How does a binder grip a surface where oily side chains sit among charged ones? Covering the first kind is usually rewarding, while covering the second strips away water that must be replaced by polar partners. This site on a GyrI-like domain-containing protein poses that problem, with phenylalanines, methionines and prolines alongside acidic residues and a lysine. Every structure and binding effect described here is a computational prediction, and none is measured.

Target sequence: MKKNIKKKLFVGRPFPDAMMDEQKSFTEVNQQMENDEVFQKFLADNNLENKRTVMVVFGPENFMYWYGVLVDDIEVPTGLMKFELPKAEVAEIEQENQNLVFFNLPLNGTMPEFIHKIVSEGIEVYQNIGDSETPYVTWDLDMDTKKLTQDLYLKVSE

Starting nanobody: QVQLQESGGGLVQPGGSLRLSCAASGRLSSSYSMSWFRQAPGKEREFVATASWSFGLTFYADSVQGRFTVSRDNAKNTVYLQMNSLKPEDTAVYYCAIRGFGLLGEISDYWGQGTQVTVSS

Predicted starting complex, target first:
Amino acid sequence: MKKNIKKKLFVGRPFPDAMMDEQKSFTEVNQQMENDEVFQKFLADNNLENKRTVMVVFGPENFMYWYGVLVDDIEVPTGLMKFELPKAEVAEIEQENQNLVFFNLPLNGTMPEFIHKIVSEGIEVYQNIGDSETPYVTWDLDMDTKKLTQDLYLKVSE
Amino acid sequence: QVQLQESGGGLVQPGGSLRLSCAASGRLSSSYSMSWFRQAPGKEREFVATASWSFGLTFYADSVQGRFTVSRDNAKNTVYLQMNSLKPEDTAVYYCAIRGFGLLGEISDYWGQGTQVTVSS
């Protein structure tokens, strides 16, 4: 449940919370990225076609939705953005038998459900994640194994 | 609690310009994003632009890209929408908004009252 993870690099594109649709999902955003030629070429060039990551970066009053992939050390092409994630202690949940449809579910359902699971395990979480020094949630999908790894960043580690 | 107030709407000819302002009052952090939406008669409210809390990040709907510019003044908690090359299809009530959600799924939606923009010959 709690674990330490190494420094990672998120590569993709950010989208403001205002682009959440009426069903509280980012379905159109996700589809835009699946049709994004720069992003798709980057995935192909780096053998990452089986990987997708959603990252949510919380502020106190809003959030930023990122669609992309988590990588270790890769050159990022012009036209994509990168976000450095620190070496950190995280609260982690793994789900089996998941696919890209999970990222199209209402975020105001899937996010609270994830946080509730963490709290039910006795892990203390900021009441407002946006007040944290590490206000990041990453949902990392491997489409070959169908494993979804959900991480809530708790604090920077040594 | 946040309150949002738009201003700057009006009647303008095609090809003209208007500048909208949205002033926020109440508790805000430097990390919030403020967005513009619009609603034309008989249509659903649609996204126009966001001035994000990240430095240098702005977002635009395809229909306004290159014509509208969003900016913000953090010291005044105010966001501006500069609208150039206005077209009749830009006619709408323009709203500013802050949108988000909390850990328990509550939606943090703050909306202004709106300001009418009318583009007609």

Numbering runs sequentially along each chain, without an antibody scheme. Each candidate is made from the baseline, meaning the best design so far, and compared with it.

What does S33T+R99T+G102P do in the binding loops CDR1 and CDR3?

Prediction: The candidate is expected to bind better and becomes the baseline. Binder Ser33 only grazes target Asn62, whereas Thr33 rests against it and makes a backbone hydrogen bond. Binder Arg99 holds a positive charge near target Lys24; Thr99 removes it and hydrogen-bonds to target Asp17. Pro102 meets target Phe58, Pro60, Glu61 and Asn62, where glycine has no steady partner. Elsewhere, binder Ser29 gains hydrogen bonds to target Glu61, and binder Leu104 reaches target Gln127. Less repulsion and closer packing could both contribute, but no single mutation can take the credit.

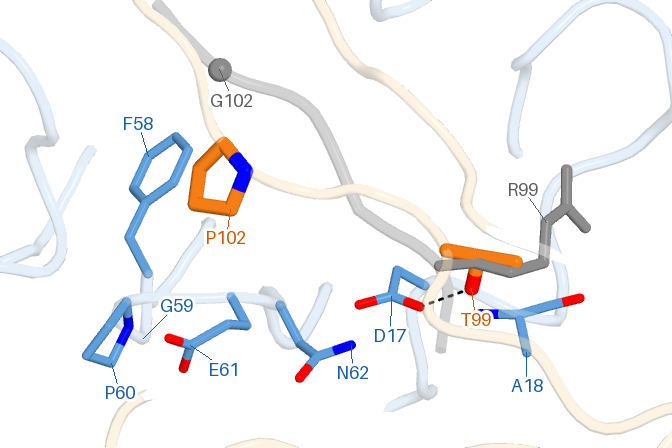
R99T+G102P, with old side chains in gray, new ones in orange, and target residues including Asp17, Phe58 and Glu61 in blue. Each close-up shows one of several predicted models, with close polar atoms joined by dashes; the discussion ignores those that don't recur across predictions.

How does I107P fare in CDR3?

Prediction: It is computed to be strongly unfavorable. In the baseline, binder Ile107 nestles against target Met20, Phe63, Leu107 and Asn108, a largely hydrophobic patch. With proline, the nanobody has no reliable placement. The ring reaches less far and constrains the backbone, either of which could spoil the fit.

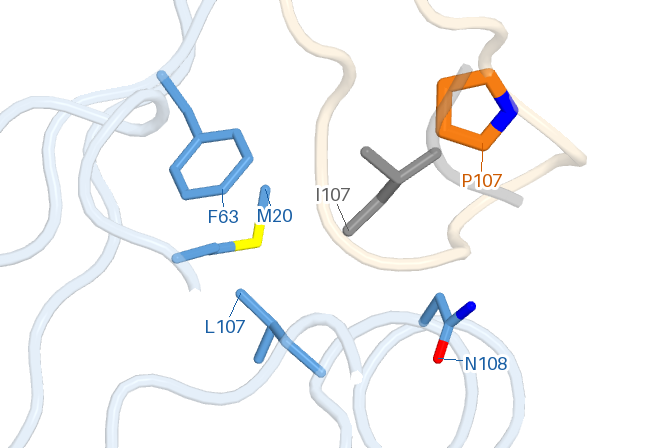
I107P laid onto the earlier design's pose, beside target Met20, Phe63, Leu107 and Asn108.

What about S29T+I98T+F101Y, spanning CDR1 and CDR3?

Prediction: The combination is expected to hurt badly. Binder Ser29, Ile98 and Phe101 all contact target Glu61 in the baseline, and Ser29 also touches target Pro60. The mutations add a methyl group at 29 and hydroxyls at 98 and 101, which may disturb the fit around the glutamate. No dependable complex emerges to show which change matters.

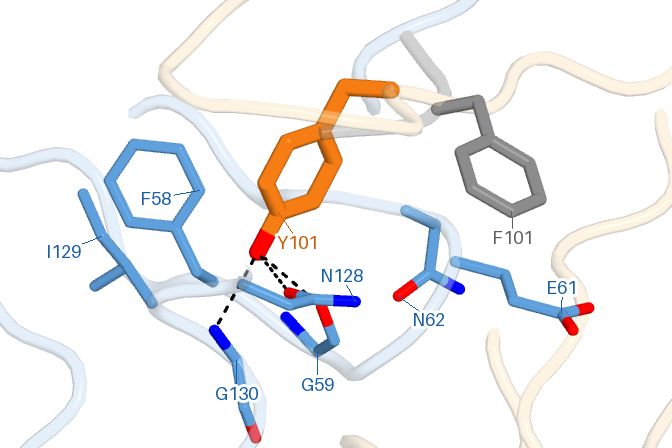
F101Y with target residues including Phe58, Glu61 and Asn128.

What happens with T33Y+F59I+I107V, one mutation in each loop?

Prediction: This candidate is computed to bind far worse, and its position on the target is uncertain. Binder Phe59 in CDR2 ordinarily lies across target Pro14, Phe15, Pro16, Met19 and Met64. Isoleucine gives up that flat ring, valine shortens the hydrophobic side chain at 107, and tyrosine adds bulk beside target Asn62. Any of these could be costly.

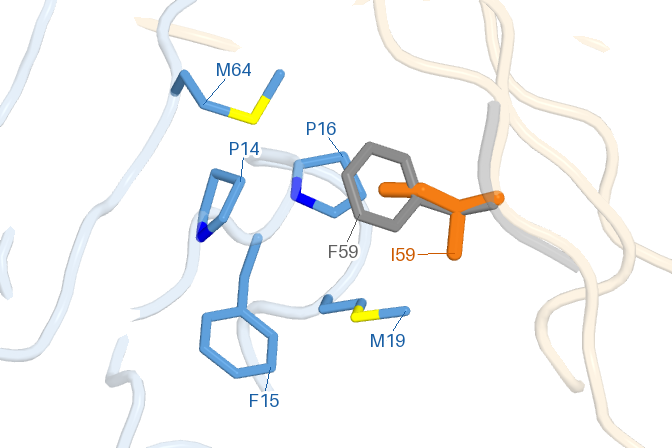
F59I overlaid on the earlier design's pose, with target Pro14, Phe15, Pro16, Met19 and Met64.

What does F59M do on its own?

Prediction: The effect is predicted to be severely deleterious. Methionine keeps the position hydrophobic, yet no convincing bound arrangement remains. The target's prolines and methionines probably favor the broad, rigid face of binder Phe59 over a thin, flexible chain.

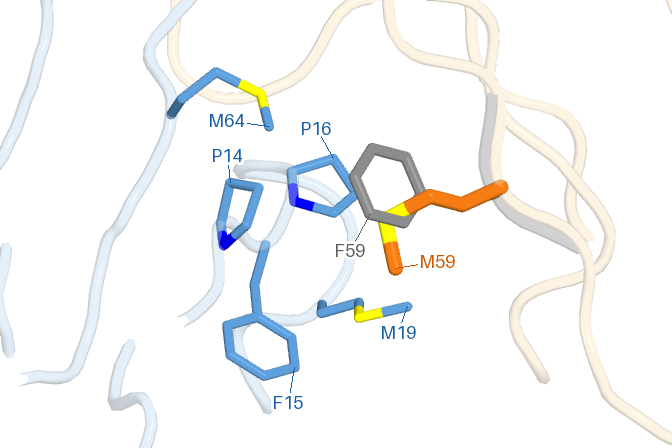
F59M beside target Pro14, Phe15, Pro16, Met19 and Met64.

How does T33I play out in CDR1?

Prediction: It is expected to hurt a great deal. Binder Thr33 packs and hydrogen-bonds with target Asn62, while the isoleucine candidate cannot be placed with confidence. Both side chains branch near the backbone, but isoleucine trades the hydroxyl for an ethyl group, perhaps too large or oily for this polar neighbor.

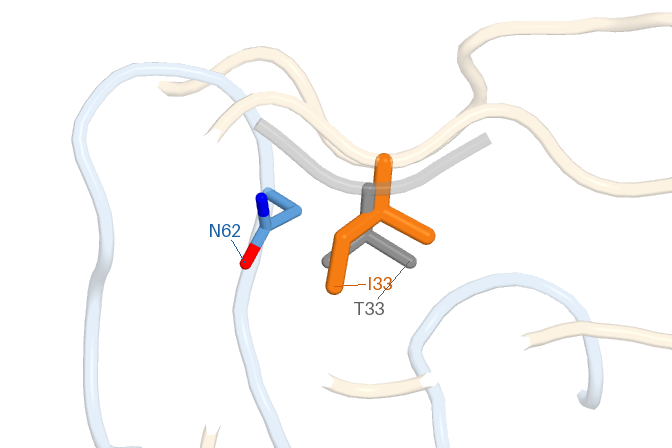
T33I next to target Asn62.

What comes of Y32R+F59V+G100S, spread over all three loops?

Prediction: Much worse binding is expected, with no well-defined complex. In the baseline, binder Tyr32 leans on target Glu61, and binder Gly100 lightly brushes target Asp17, Met20, Glu61, Asn62 and Phe63. Arginine could in principle pair with the glutamate, but this candidate also loses the Phe59 ring and adds a side chain at 100, so the effects cannot be separated.

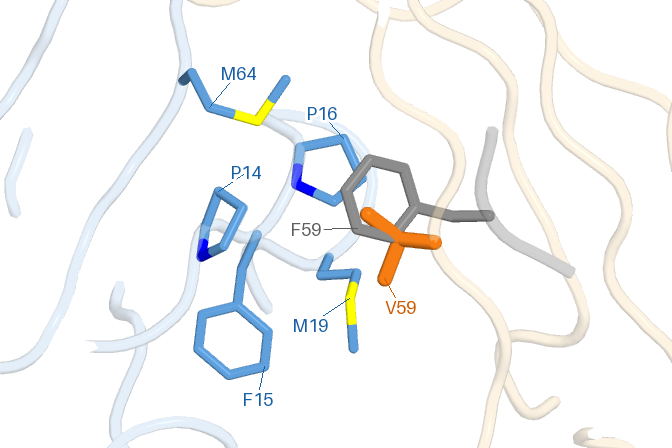
F59V with target Pro14, Phe15, Pro16, Met19 and Met64.

What does G100I alone do to CDR3?

Prediction: The mutation is computed to be highly unfavorable. The light contacts of binder Gly100 might suggest room to grow toward target Met20 and Phe63, but isoleucine leaves the docking unresolved. The gap may be too narrow, or the loop may need backbone angles that only glycine adopts easily.

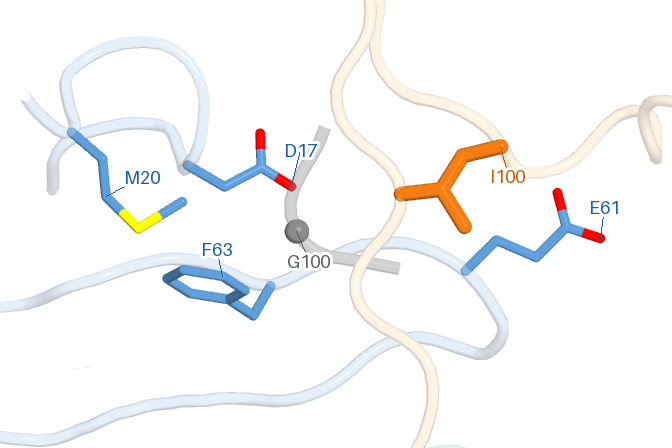
G100I among target Asp17, Met20, Glu61 and Phe63.

And G100R at the same position?

Prediction: This candidate is predicted to bind far worse. Target Asp17 and Glu61 lie near binder Gly100 and could attract a positive charge, yet the arginine version finds no trustworthy fit. Limited space or loop geometry likely outweighs that attraction.

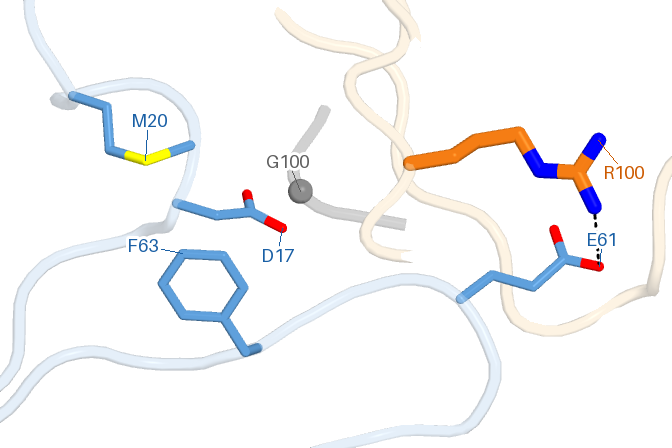
G100R among target Asp17, Met20, Glu61 and Phe63.

How does G100R+P102S+E106S fare, all within CDR3?

Prediction: The set is expected to be strongly deleterious, and its bound geometry is unclear. Serines replace binder Pro102, which packs against target Phe58 and the adjoining loop, and binder Glu106, which only skims target Pro112. G100R is damaging enough alone to account for the result, so the serines can only be said not to rescue it.

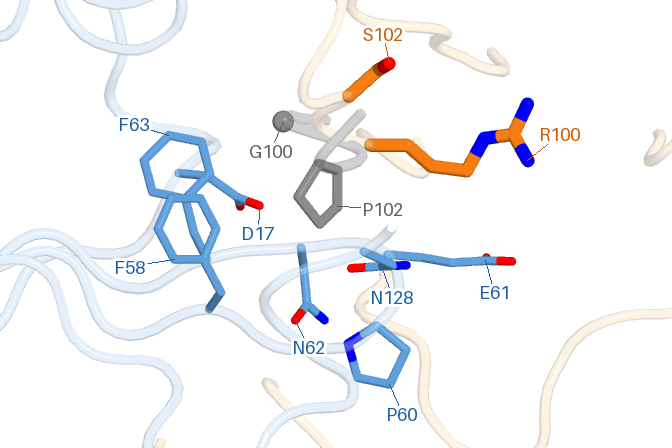
G100R+P102S with target residues including Asp17, Phe58, Glu61 and Phe63.

What is the effect of P102A in CDR3?

Prediction: It is computed to be strongly favorable, and this candidate becomes the baseline. Binder Ala102 keeps the contact with target Phe58 but gives up proline's packing against Pro60, Glu61 and Asn62. In exchange, backbone hydrogen bonds appear between binder Gly100 and target Asp17 and between binder Ile107 and target Asn108, while binder Leu103 meets target Asn128. Removing the ring plausibly lets the whole loop settle better, even though this residue itself touches less.

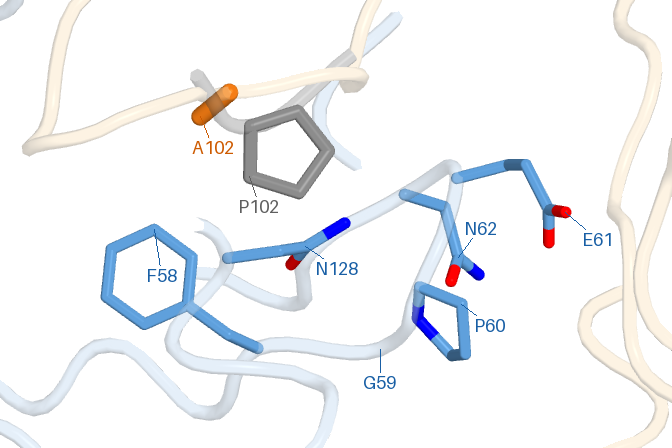
P102A with target residues including Phe58, Pro60, Glu61 and Asn128.

What does I107K do in this CDR3?

Prediction: Lysine is expected to hurt severely. Binder Ile107 now combines its bond to target Asn108 with packing against Met20, Phe63 and Leu107, whereas the candidate has no settled binding mode. Burying a charge among those nonpolar side chains is probably expensive.

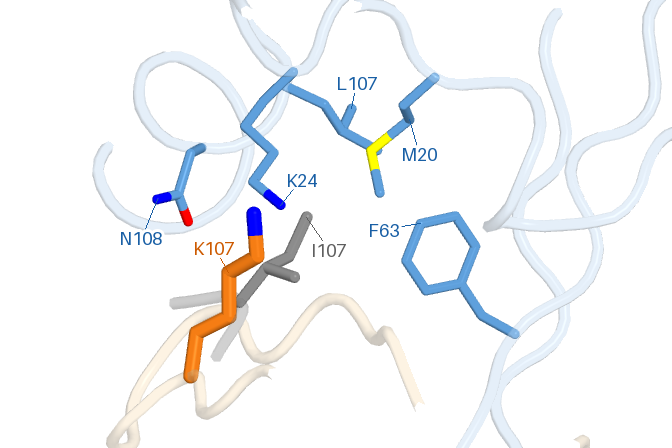
I107K laid onto the earlier design's pose, near target Met20, Lys24, Phe63, Leu107 and Asn108.

What about F59P+F101V+E106Q, across CDR2 and CDR3?

Prediction: The candidate is computed to bind much worse, although it still has a defined position. Binder Pro59 retains only target Pro16 from the patch that phenylalanine covers. Binder Val101 touches target Glu61 but lacks the backbone-to-backbone hydrogen bond of Phe101. Binder Ser29, Leu57 and Ile98 also lose their packing on target Pro60, Met81 and Glu61, respectively. New hydrogen bonds, from binder Gln106 to target Asn108 and binder Ser31 to target Asn62, apparently cannot compensate.

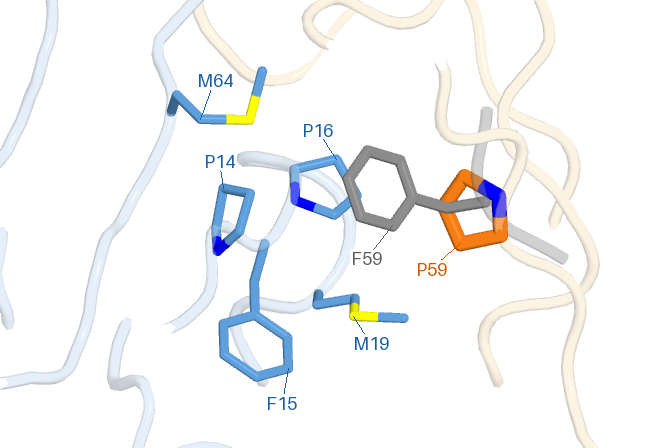
F59P beside target Pro14, Phe15, Pro16, Met19 and Met64.

How does D109Q fare near the end of CDR3?

Prediction: The change is predicted to be very unfavorable. Binder Asp109 forms a salt bridge with target Lys24 in the baseline. Glutamine is polar but uncharged, and with it no credible complex is found, suggesting that the charge pair helps hold the loop in place.

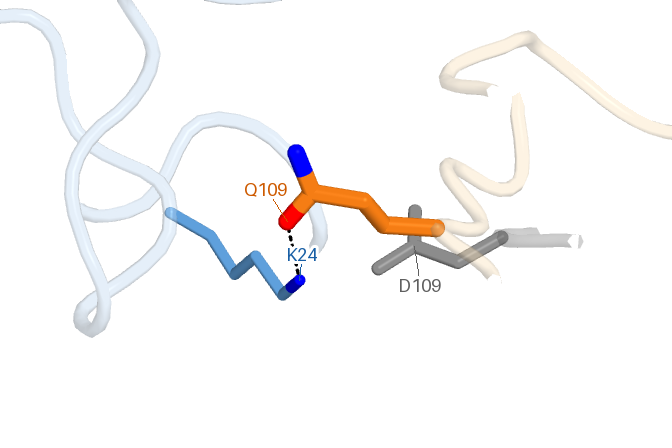
D109Q next to target Lys24.

What happens with S35R+G105F+I107F, in CDR1 and CDR3?

Prediction: Together they are expected to hurt greatly, leaving the nanobody's placement in doubt. Binder Ser35 just reaches target Ala18, and binder Gly105 passes lightly over target Asn108, Met111, Pro112 and Ile115. Both become much larger, while a ring replaces the already well-packed Ile107. Crowding is a reasonable guess, though its source is unresolved.

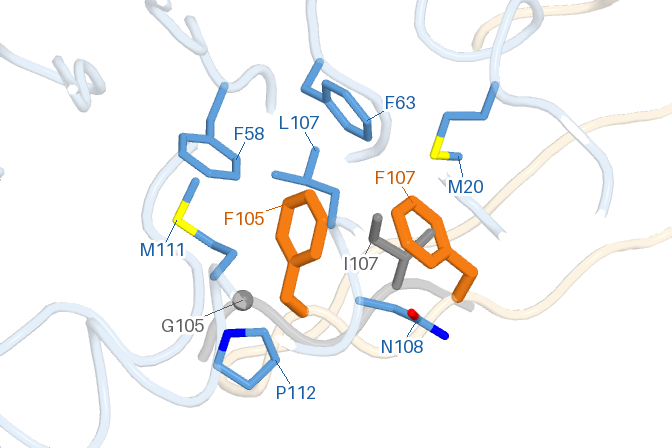
G105F+I107F with target residues including Met20, Phe63, Leu107 and Met111.

What does G100Y bring to CDR3?

Prediction: Binding is computed to be far worse. Binder Gly100 now makes a backbone hydrogen bond to target Asp17, and tyrosine yields no reliable arrangement. Aliphatic, charged and aromatic replacements all fare poorly, which points to a need for glycine's small size or flexibility.

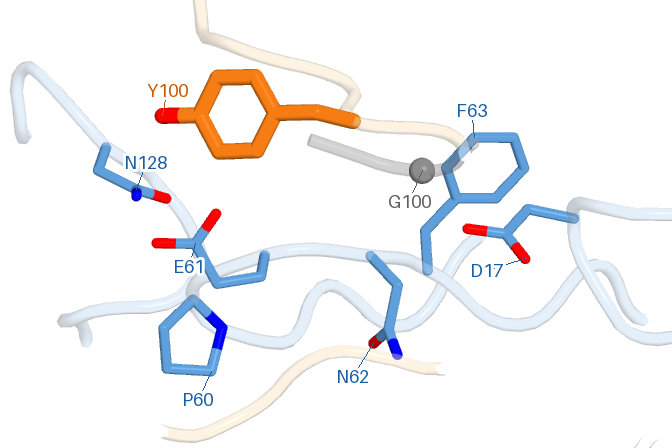
G100Y with target residues including Asp17, Glu61, Asn62 and Phe63.

How does S29A+G100A+D109E play out across CDR1 and CDR3?

Prediction: These chemically modest mutations are predicted to be highly deleterious, with no clear bound structure. Binder Ser29 loses the hydroxyl available to target Glu61, position 100 gains a methyl near target Asp17, and the acid facing target Lys24 grows longer. Each could upset a precise polar contact, but none is isolated here.

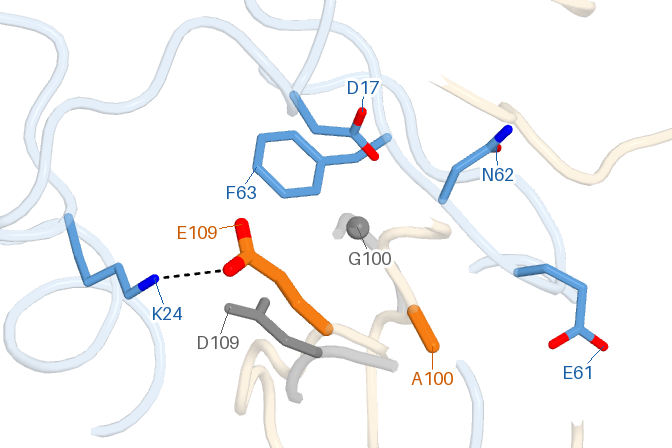
G100A+D109E with target residues including Asp17, Lys24 and Glu61.

What is the effect of F101L in CDR3?

Prediction: Leucine is expected to hurt substantially. Binder Phe101 shares a backbone-to-backbone hydrogen bond with target Glu61, which Leu101 hardly reaches. CDR1 loosens too: binder Leu28 loses its packing on Glu61, and binder Ser29 loses its backbone hydrogen bond there and its packing on target Pro60. Since leucine offers the same backbone groups, the ring may work indirectly by positioning both loops.

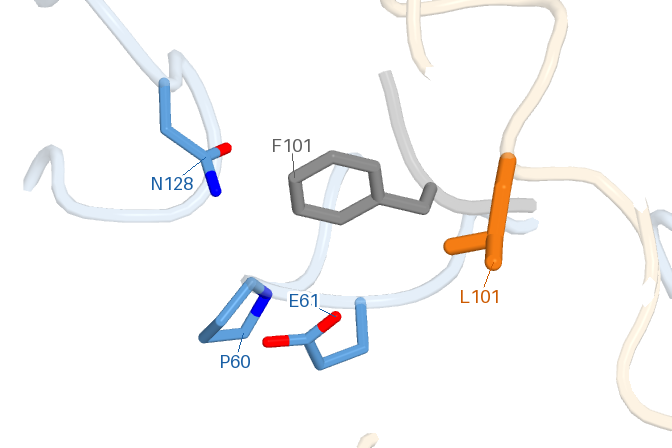
F101L near target Pro60, Glu61 and Asn128.

The best design overall carries S33T+R99T+G102A relative to the start. It is predicted to bind far better than the starting nanobody, and its interface is modelled with confidence.

Final sequence: QVQLQESGGGLVQPGGSLRLSCAASGRLSSSYTMSWFRQAPGKEREFVATASWSFGLTFYADSVQGRFTVSRDNAKNTVYLQMNSLKPEDTAVYYCAITGFALLGEISDYWGQGTQVTVSS

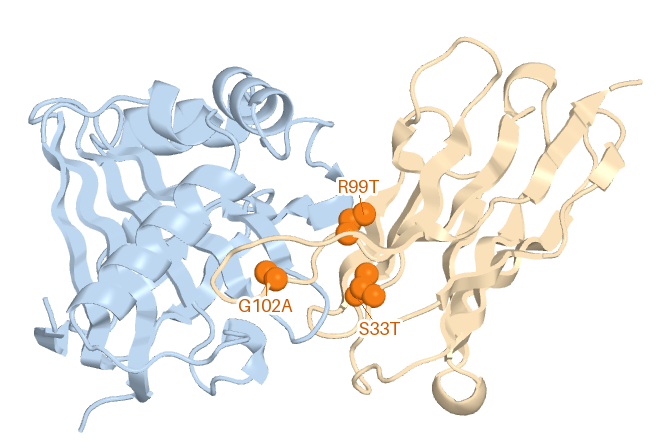
The whole final complex, with the target in pale blue, the binder in pale orange and the side chains of S33T+R99T+G102A as orange spheres.

The predictions favor a binder with two hydrophobic anchors: an aromatic Phe59 over target Pro14, Phe15, Pro16, Met19 and Met64, and an aliphatic Ile107 against target Met20, Phe63 and Leu107. They also favor partners for the target's polar residues. Binder Thr99 and Gly100 bond to target Asp17, a negative Asp109 pairs with target Lys24, Ser29 and Phe101 hold target Glu61, and a small, polar Thr33 sits beside target Asn62.

Within CDR3, the preferred residues are glycine at 100, phenylalanine at 101 and alanine over proline at 102. The changes to avoid are bulk at 100, proline or lysine at 107, a larger oily residue at 33, a neutral glutamine at 109, and loss of the ring at 59 or 101.